# Redesigning a minibinder for RimP

The target is the ribosome assembly cofactor RimP from Mycoplasmatota, or possibly one domain of it.

Target sequence: MNYKEELKKHFGDMIIDAKLTNEFNQQMLEVTVNVNDLNQVNTWTTLLNEYLESVAWFKDEYGLTVMSKGEKLEYTFDELVDKIGTFIKVKLNKSINKNDTYIGEILEYNPEDILLKWNDHGQFRKIKLSKIDINKIEKYIKF

Starting binder: MKRKRYPIIFEVEDEDGKYLAYVDILMKKGKNAIEKNFKFPGIKKKLKIFVVDDDKIKIEIIK

Predicted starting complex, target first:
Amino acid sequence: MNYKEELKKHFGDMIIDAKLTNEFNQQMLEVTVNVNDLNQVNTWTTLLNEYLESVAWFKDEYGLTVMSKGEKLEYTFDELVDKIGTFIKVKLNKSINKNDTYIGEILEYNPEDILLKWNDHGQFRKIKLSKIDINKIEKYIKF
Amino acid sequence: MKRKRYPIIFEVEDEDGKYLAYVDILMKKGKNAIEKNFKFPGIKKKLKIFVVDDDKIKIEIIK
Repeated sequence: MNYKEELKKHFGDMIIDAKLTNEFNQQMLEVTVNVNDLNQVNTWTTLLNEYLESVAWFKDEYGLTVMSKGEKLEYTFDELVDKIGTFIKVKLNKSINKNDTYIGEILEYNPEDILLKWNDHGQFRKIKLSKIDINKIEKYIKF
Repeated sequence: MKRKRYPIIFEVEDEDGKYLAYVDILMKKGKNAIEKNFKFPGIKKKLKIFVVDDDKIKIEIIK
């Protein structure tokens, strides 16, 4: 059975891959979806599980694994234009306000700087970070 | 069959950089430790996950 094509009939191109595996007496349907964050993976797990309960080929003994595609954690500055509203970790070339690292939400993007909302010991503050002062930018996962 | 949900975030670093991947696993509650090899699109290394009891997961990077 081509599990990928069966799922694509219902869910379209959001299904990257699907295969049935067997490890230590547990059969798992492994589905890779075209998403890149935990909330979307959780949503797709629910959608897939609800659908799979309705199909005869998905047996009651099967487990389900839903996986994202891999995504590079590090961003270039220019990539941040598409990341407004997400959380990032920014390492600076030199400390600003005794911090060489800021973690927060991107509020604004400009070609030469960003505005970041960050938590300063329980108090939310905004800081403007210039592109030239930034050493490294990473995706930050807020639980 | 009653299934337990295990949401997992992977952060993996190799010579090409740092990567994130997300997995949500639904399996029978109360299973002994199991090994499951994961290979994610966009990540060159495989990951092995051990479910060692109801609330504990062990992760090993396969070279």

All structures here are computer models, and every effect on binding is predicted by scoring them rather than measured.

## Trial 1: K18S and L26M

The binder substitutions K18S and L26M are predicted to be harmless but bring no gain, so the starting design stays. Both sit in the binder's second strand, whose backbone hydrogen bonds to the target's. S18 keeps its backbone bond to target L73, and M26 rests against target T45, N49 and L64 as leucine did. Backbone bonds need no particular side chain, which may explain the tolerance.

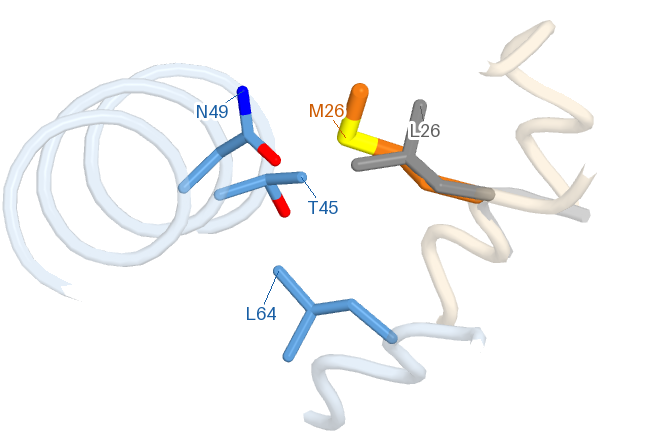
L26M beside target T45, N49 and L64, with the old side chain gray, the new one orange and the target's residues blue. Throughout, dashed lines are the polar contacts of just the one model drawn; the text goes by what most predictions agree on, which may be fewer bonds.

## Trial 2: K18E, L26W and K31L

With K18E, L26W and K31L, the design is inferior by the score. Its placement on the target is uncertain, so only the old contacts offer clues. Tryptophan may be too bulky for leucine's site by target T45, N49 and L64. However, the charge reversal beside target L73, or the loop change near target N25 and Q26, could also matter.

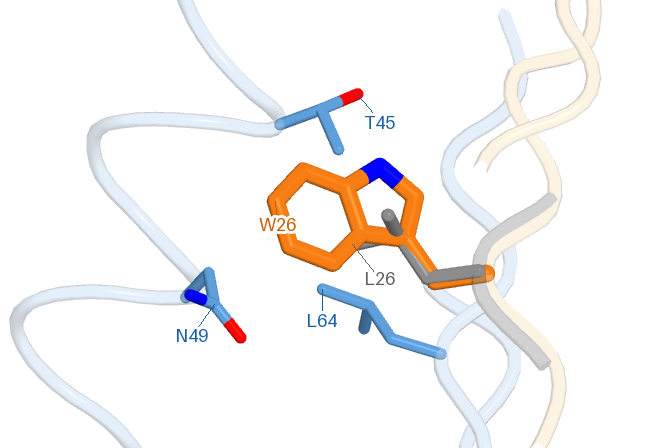
L26W with target T45, N49 and L64.

## Trial 3: R5L and Y19R

R5L with Y19R is predicted to be very harmful, and no reliable arrangement of the complex emerges. In the binder's first strand, R5 hydrogen bonds to target T46 and the backbone of target N42, which a leucine side chain cannot do. Binder Y19 lies against target K72, where arginine would bring like charges together. Either change could be responsible.

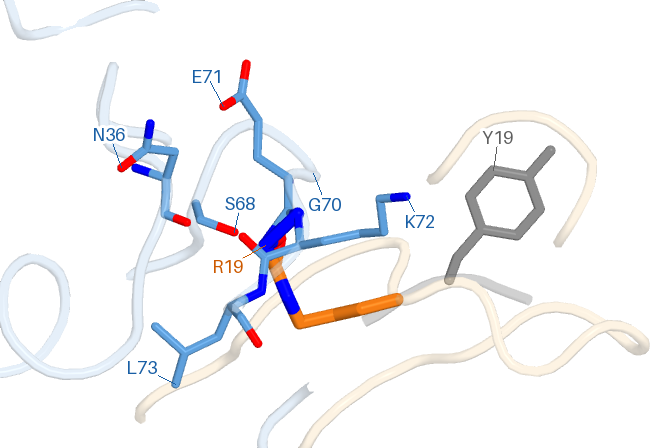
Y19R among target residues including E71, K72 and L73.

## Trial 4: R3A, K28M and E35Q

Together, R3A, K28M and E35Q leave the score about level. In the binder's loops, A3 loses arginine's hydrogen bonds to the target backbone at D60 and Y62, while M28 gains contact with target E61. Q35, in the third strand, still touches target F24. Gains may offset losses, and none of the three is kept.

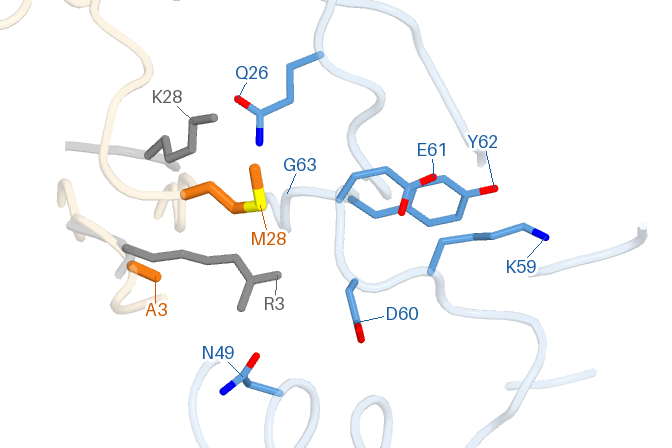
K28M and R3A near target D60, E61 and Y62.

## Trial 5: I25S and F38N

The pair I25S and F38N is predicted to be harmless, without displacing the starting design. Binder I25 only grazes the target, whereas serine hydrogen bonds to target T65. In the third strand, N38 gives up the phenyl ring's contacts with target T65 and M67. New salt bridges, from binder E13 and D16 to target K136 and K69 respectively, may help compensate.

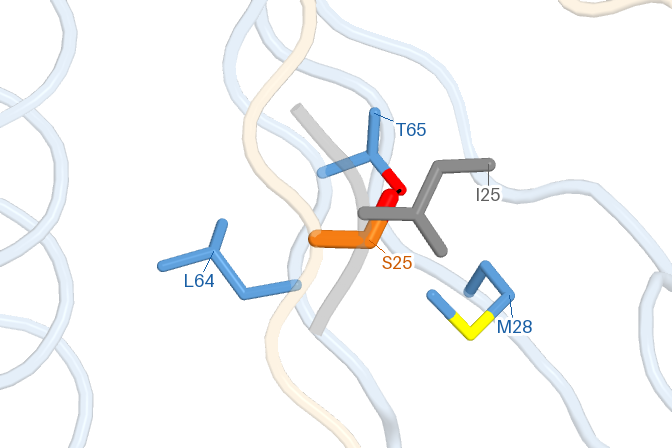
I25S beside target M28, L64 and T65.

## Trial 6: V23A and D24N

V23A with D24N is superior by the score, and both enter the best design so far. In the second strand, alanine largely withdraws from target M67. N24 keeps aspartate's hydrogen bonds to target T45 and the V66 backbone, and adds one to target N42. An amide can donate as well as accept hydrogen bonds, which may suit this polar helix surface, but neither substitution is tested alone.

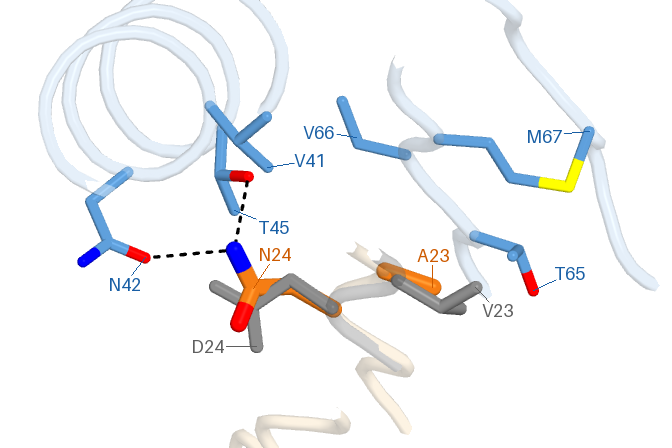
D24N and V23A with target N42, T45, V66 and M67.

## Trial 7: N24D and E35P

Against the new best design so far, N24D and E35P are predicted to be harmless, though neither is kept. D24 loses the bond to target N42, and P35 leaves target F24. Meanwhile binder R5 regains its bond to the target N42 backbone, and binder I25 takes up contact with F24. The amide's extra bond therefore seems dispensable here.

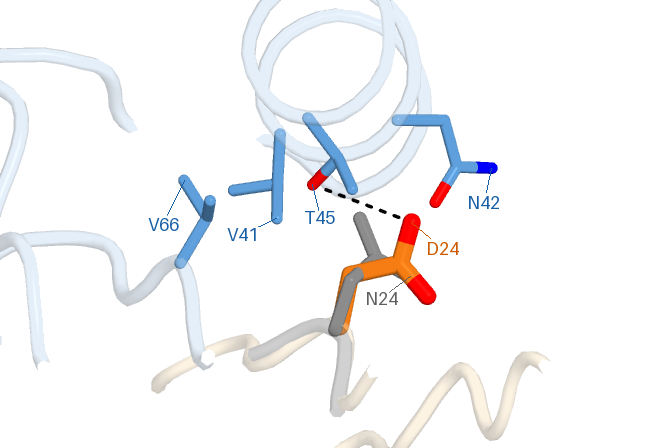
N24D beside target V41, N42, T45 and V66.

## Trial 8: R3Q and K18N

The design carrying R3Q and K18N is far inferior by the score and cannot be placed with confidence. In the best design so far, binder R3 forms a salt bridge with target E53, and binder K18 forms one with target E138. Neutral amides cannot replace these. Each position tolerated losing its charge in an earlier design, so losing both together may be the difficulty.

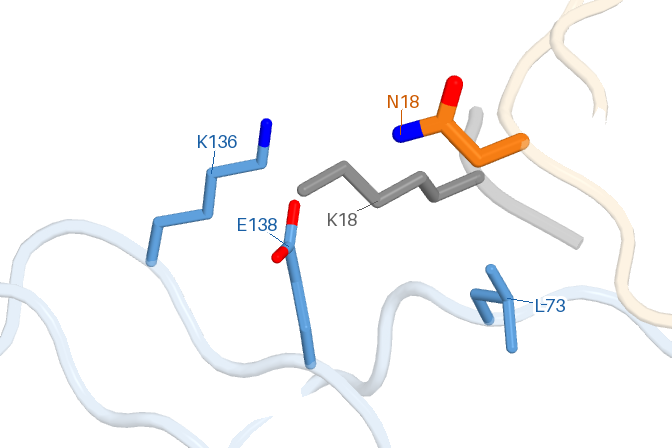
K18N with target L73, K136 and E138.

## Trial 9: Y22L, N24H and L26S

Combining Y22L, N24H and L26S is predicted to be severely harmful. The resulting complex is too uncertain to read, but all three alter the target-facing side of the second strand. The binder loses a ring that lies against target L38 and V41, an amide that bonds to target N42 and T45, and a leucine that meets target L64. Their separate costs are unknown.

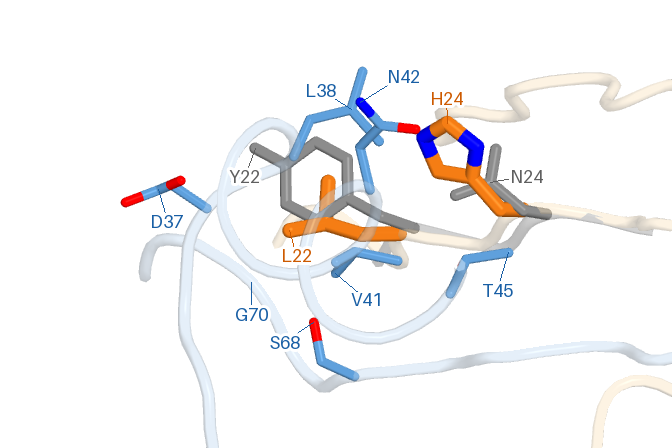
Y22L and N24H near target L38, V41, N42 and T45.

## Trial 10: Y22L and K28A

Y22L paired with K28A is inferior by the score. L22 retains its backbone bonds to target S68, but covers less surface, leaving target N36 and losing the hydrogen bond to target E71. In the loop, A28 cannot keep lysine's salt bridge to target D60. The binder also shifts on the target, which makes the cause harder to assign.

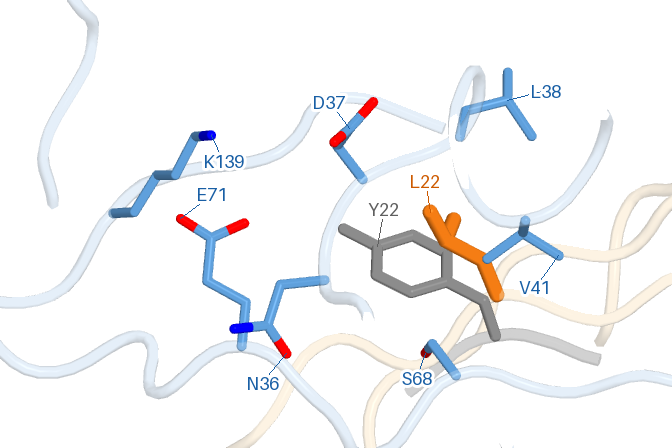
Y22L among target N36, D37, L38, V41, S68 and E71.

## Trial 11: L20G, I25Y and E35Q

L20G, I25Y and E35Q are predicted to be harmful as a set. Glycine preserves the second strand's backbone bond to target E71, but has no side chain to cover target L73 and I141, and it may loosen the strand. Y25 gains contact with target F24 and T65 as Q35 leaves F24. Lost hydrophobic packing at binder position 20 is a plausible cause.

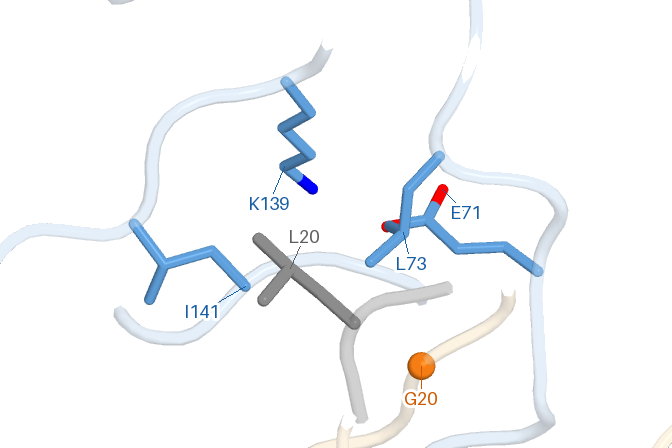
L20G beside target E71, L73, K139 and I141.

## Trial 12: Y22E and N24D

By the score, Y22E with N24D is inferior. E22 adds a hydrogen bond to target S68 but no longer reaches target N36 or V41, and D24 again loses its bond to target N42. Since N24D was tolerated in trial 7, suspicion falls on the glutamate, which replaces a broad ring with a negative charge next to target D37.

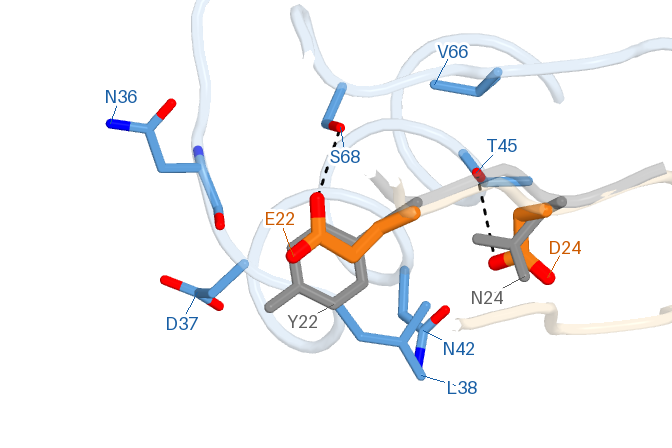
Y22E and N24D with target D37, L38, N42, T45 and S68.

## Trial 13: A21H, N24Q and E35L

The combination of A21H, N24Q and E35L is predicted to be harmful. H21 gains contacts with target M67, S68 and G70, while L35 leaves target F24. Q24 touches target N42 and T45 but hydrogen bonds to neither, perhaps because its longer side chain misplaces the amide. Both aspartate and asparagine keep the T45 bond.

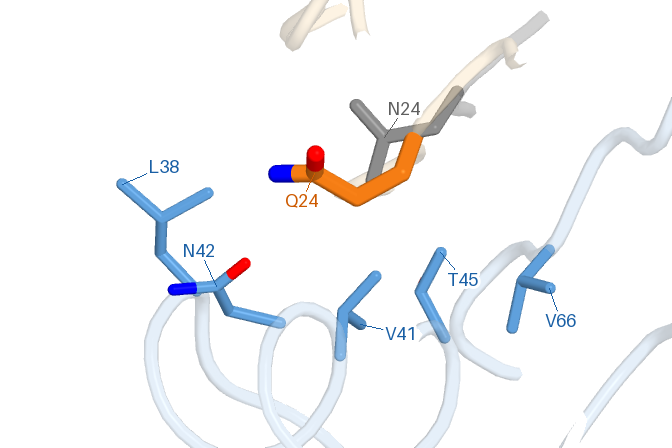
N24Q near target V41, N42, T45 and V66.

## Trial 14: I25L and P41K

I25L and P41K yield a design that is inferior by the score. L25 settles against target M28. In the binder's loop, P41 had touched target T32 and K69 and made a backbone bond with target G70, whereas lysine merely brushes K69. Losing proline's rigidity, or placing two lysines close together, may outweigh the new packing.

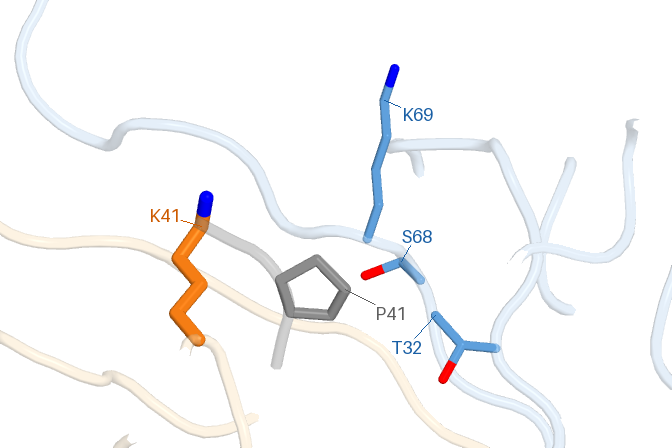
P41K beside target T32, S68 and K69.

## Trial 15: E11D and N24D

E11D with N24D is predicted to be harmless, and the best design so far stays. The shorter D11, in the first strand, falls away from target L73. D24 keeps its bonds to target T45 and V66 but loses the one to target N42. As in trial 7, either short polar residue seems acceptable at binder position 24.

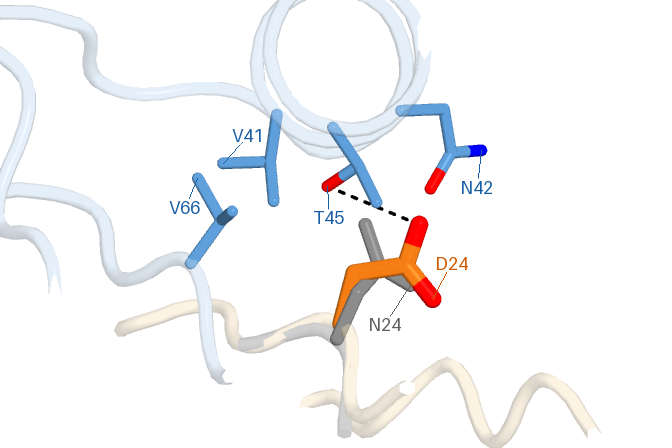
N24D with target V41, N42, T45 and V66.

## Trial 16: K31I and N37E

K31I and N37E are predicted to be helpful, and both are carried forward. In the binder's loop, I31 loses lysine's hydrogen bond to the target F24 backbone and only skims target Q26. E37, in the third strand, scarcely reaches target E30. These contacts do not explain the improvement.

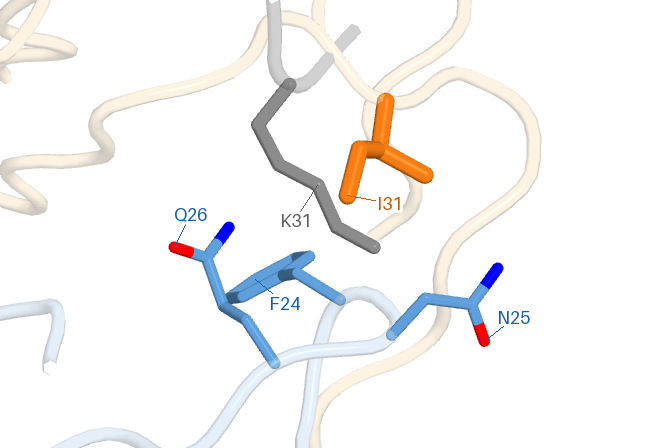
K31I near target F24, N25 and Q26.

## Trial 17: L20I, V51K and I59V

Adding L20I, V51K and I59V makes the design superior by the score, so all three join the best design so far. I20 keeps leucine's contacts with target E71, L73 and I141 and also reaches target F143. Isoleucine suits strands and may fit this hydrophobic patch more fully. K51 and V59, in the fourth and fifth strands, make no lasting target contact but could contribute through the binder's fold.

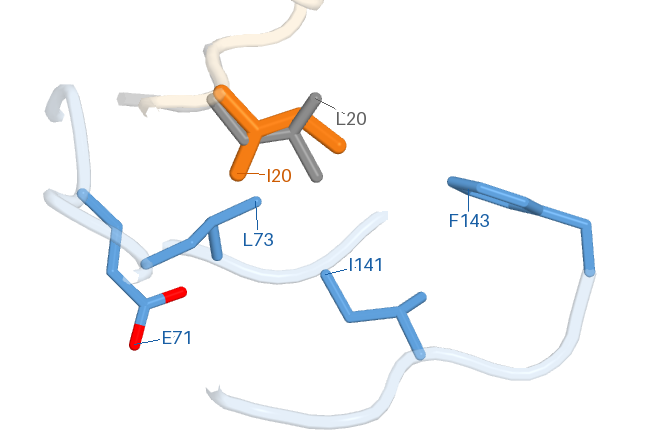
L20I with target E71, L73, I141 and F143.

## Trial 18: Y22K and I25V

Y22K with I25V is predicted to be very harmful. K22 keeps the backbone bonds to target S68, but of tyrosine's packing partners only target L38 remains. The smaller V25 loses contact with target F24. Like leucine and glutamate, lysine probably covers this surface less well than the ring does, although valine may share the cost.

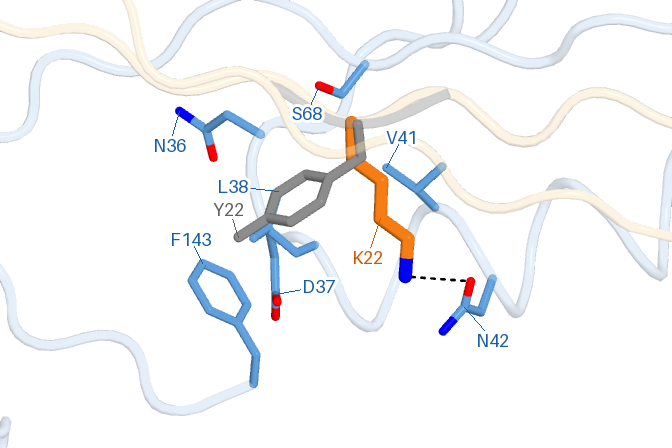
Y22K among target N36, D37, L38, V41 and S68.

## Trial 19: Y19F, I20N and L26Y

With Y19F, I20N and L26Y, the design is far inferior by the score. F19 still meets target K72 and adds target K69 and E71, while Y26 retains leucine's partners. N20 gains a backbone bond to target G70 but abandons target I141 and F143. That loss echoes glycine in trial 11 and may be the cause, although the bulk of Y26 could also matter.

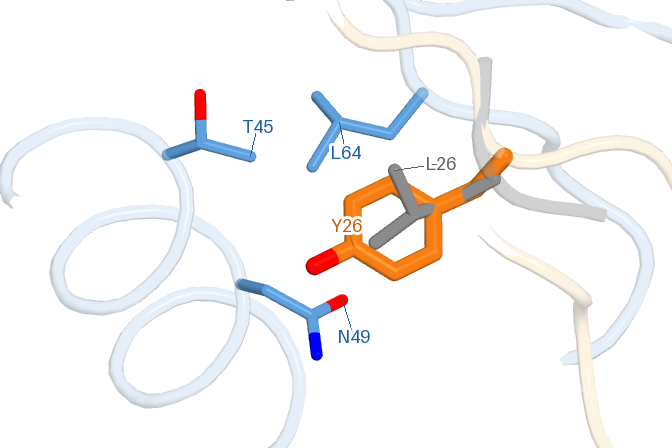
L26Y beside target T45, N49 and L64.

## The resulting design

The overall best is the design from trial 17, carrying L20I, V23A, D24N, K31I, N37E, V51K and I59V. It is far superior to the start by the score, and its interface is predicted with confidence.

Final binder: MKRKRYPIIFEVEDEDGKYIAYANILMKKGINAIEKEFKFPGIKKKLKIFKVDDDKIKVEIIK

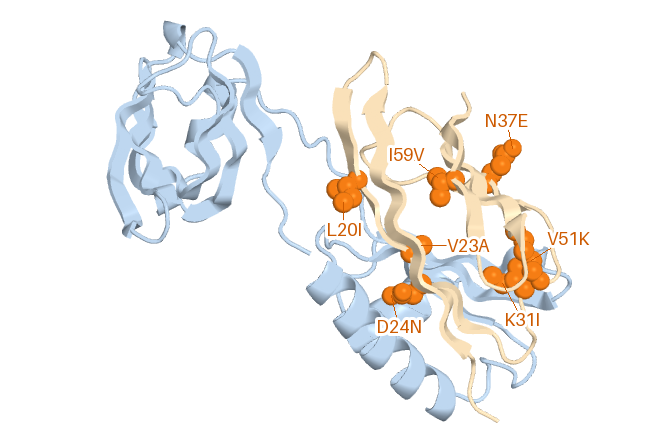
The whole final complex, with the target pale blue, the binder pale orange and the side chains that differ from the start as orange spheres.

## What RimP wants from a binder

The predictions favor a second strand whose backbone pairs with target L64, V66, S68, E71 and L73. Side-chain preferences are inferences, since substitutions always came in groups.

Along that strand, position 20 favors a hydrophobic residue, with isoleucine reaching target L73, I141 and F143. Position 22 favors tyrosine, spread over target N36, D37, L38 and V41. Position 24 suits asparagine or aspartate, hydrogen bonded to target T45, and position 26 suits leucine or methionine against target L64. Around this core, the predictions support keeping binder R5, Y19 and P41, along with positive charges at binder positions 3 and 18 facing target E53 and E138.

The predictions disfavor designs with glycine or asparagine at binder position 20, leucine or a charged residue at 22, larger side chains at 24, and aromatics or serine at 26. They also argue against removing the charges at 3 and 18 together. Several inferior designs keep their backbone bonds at the substituted strand positions, so good predicted binding appears to need well-fitted side chains as well.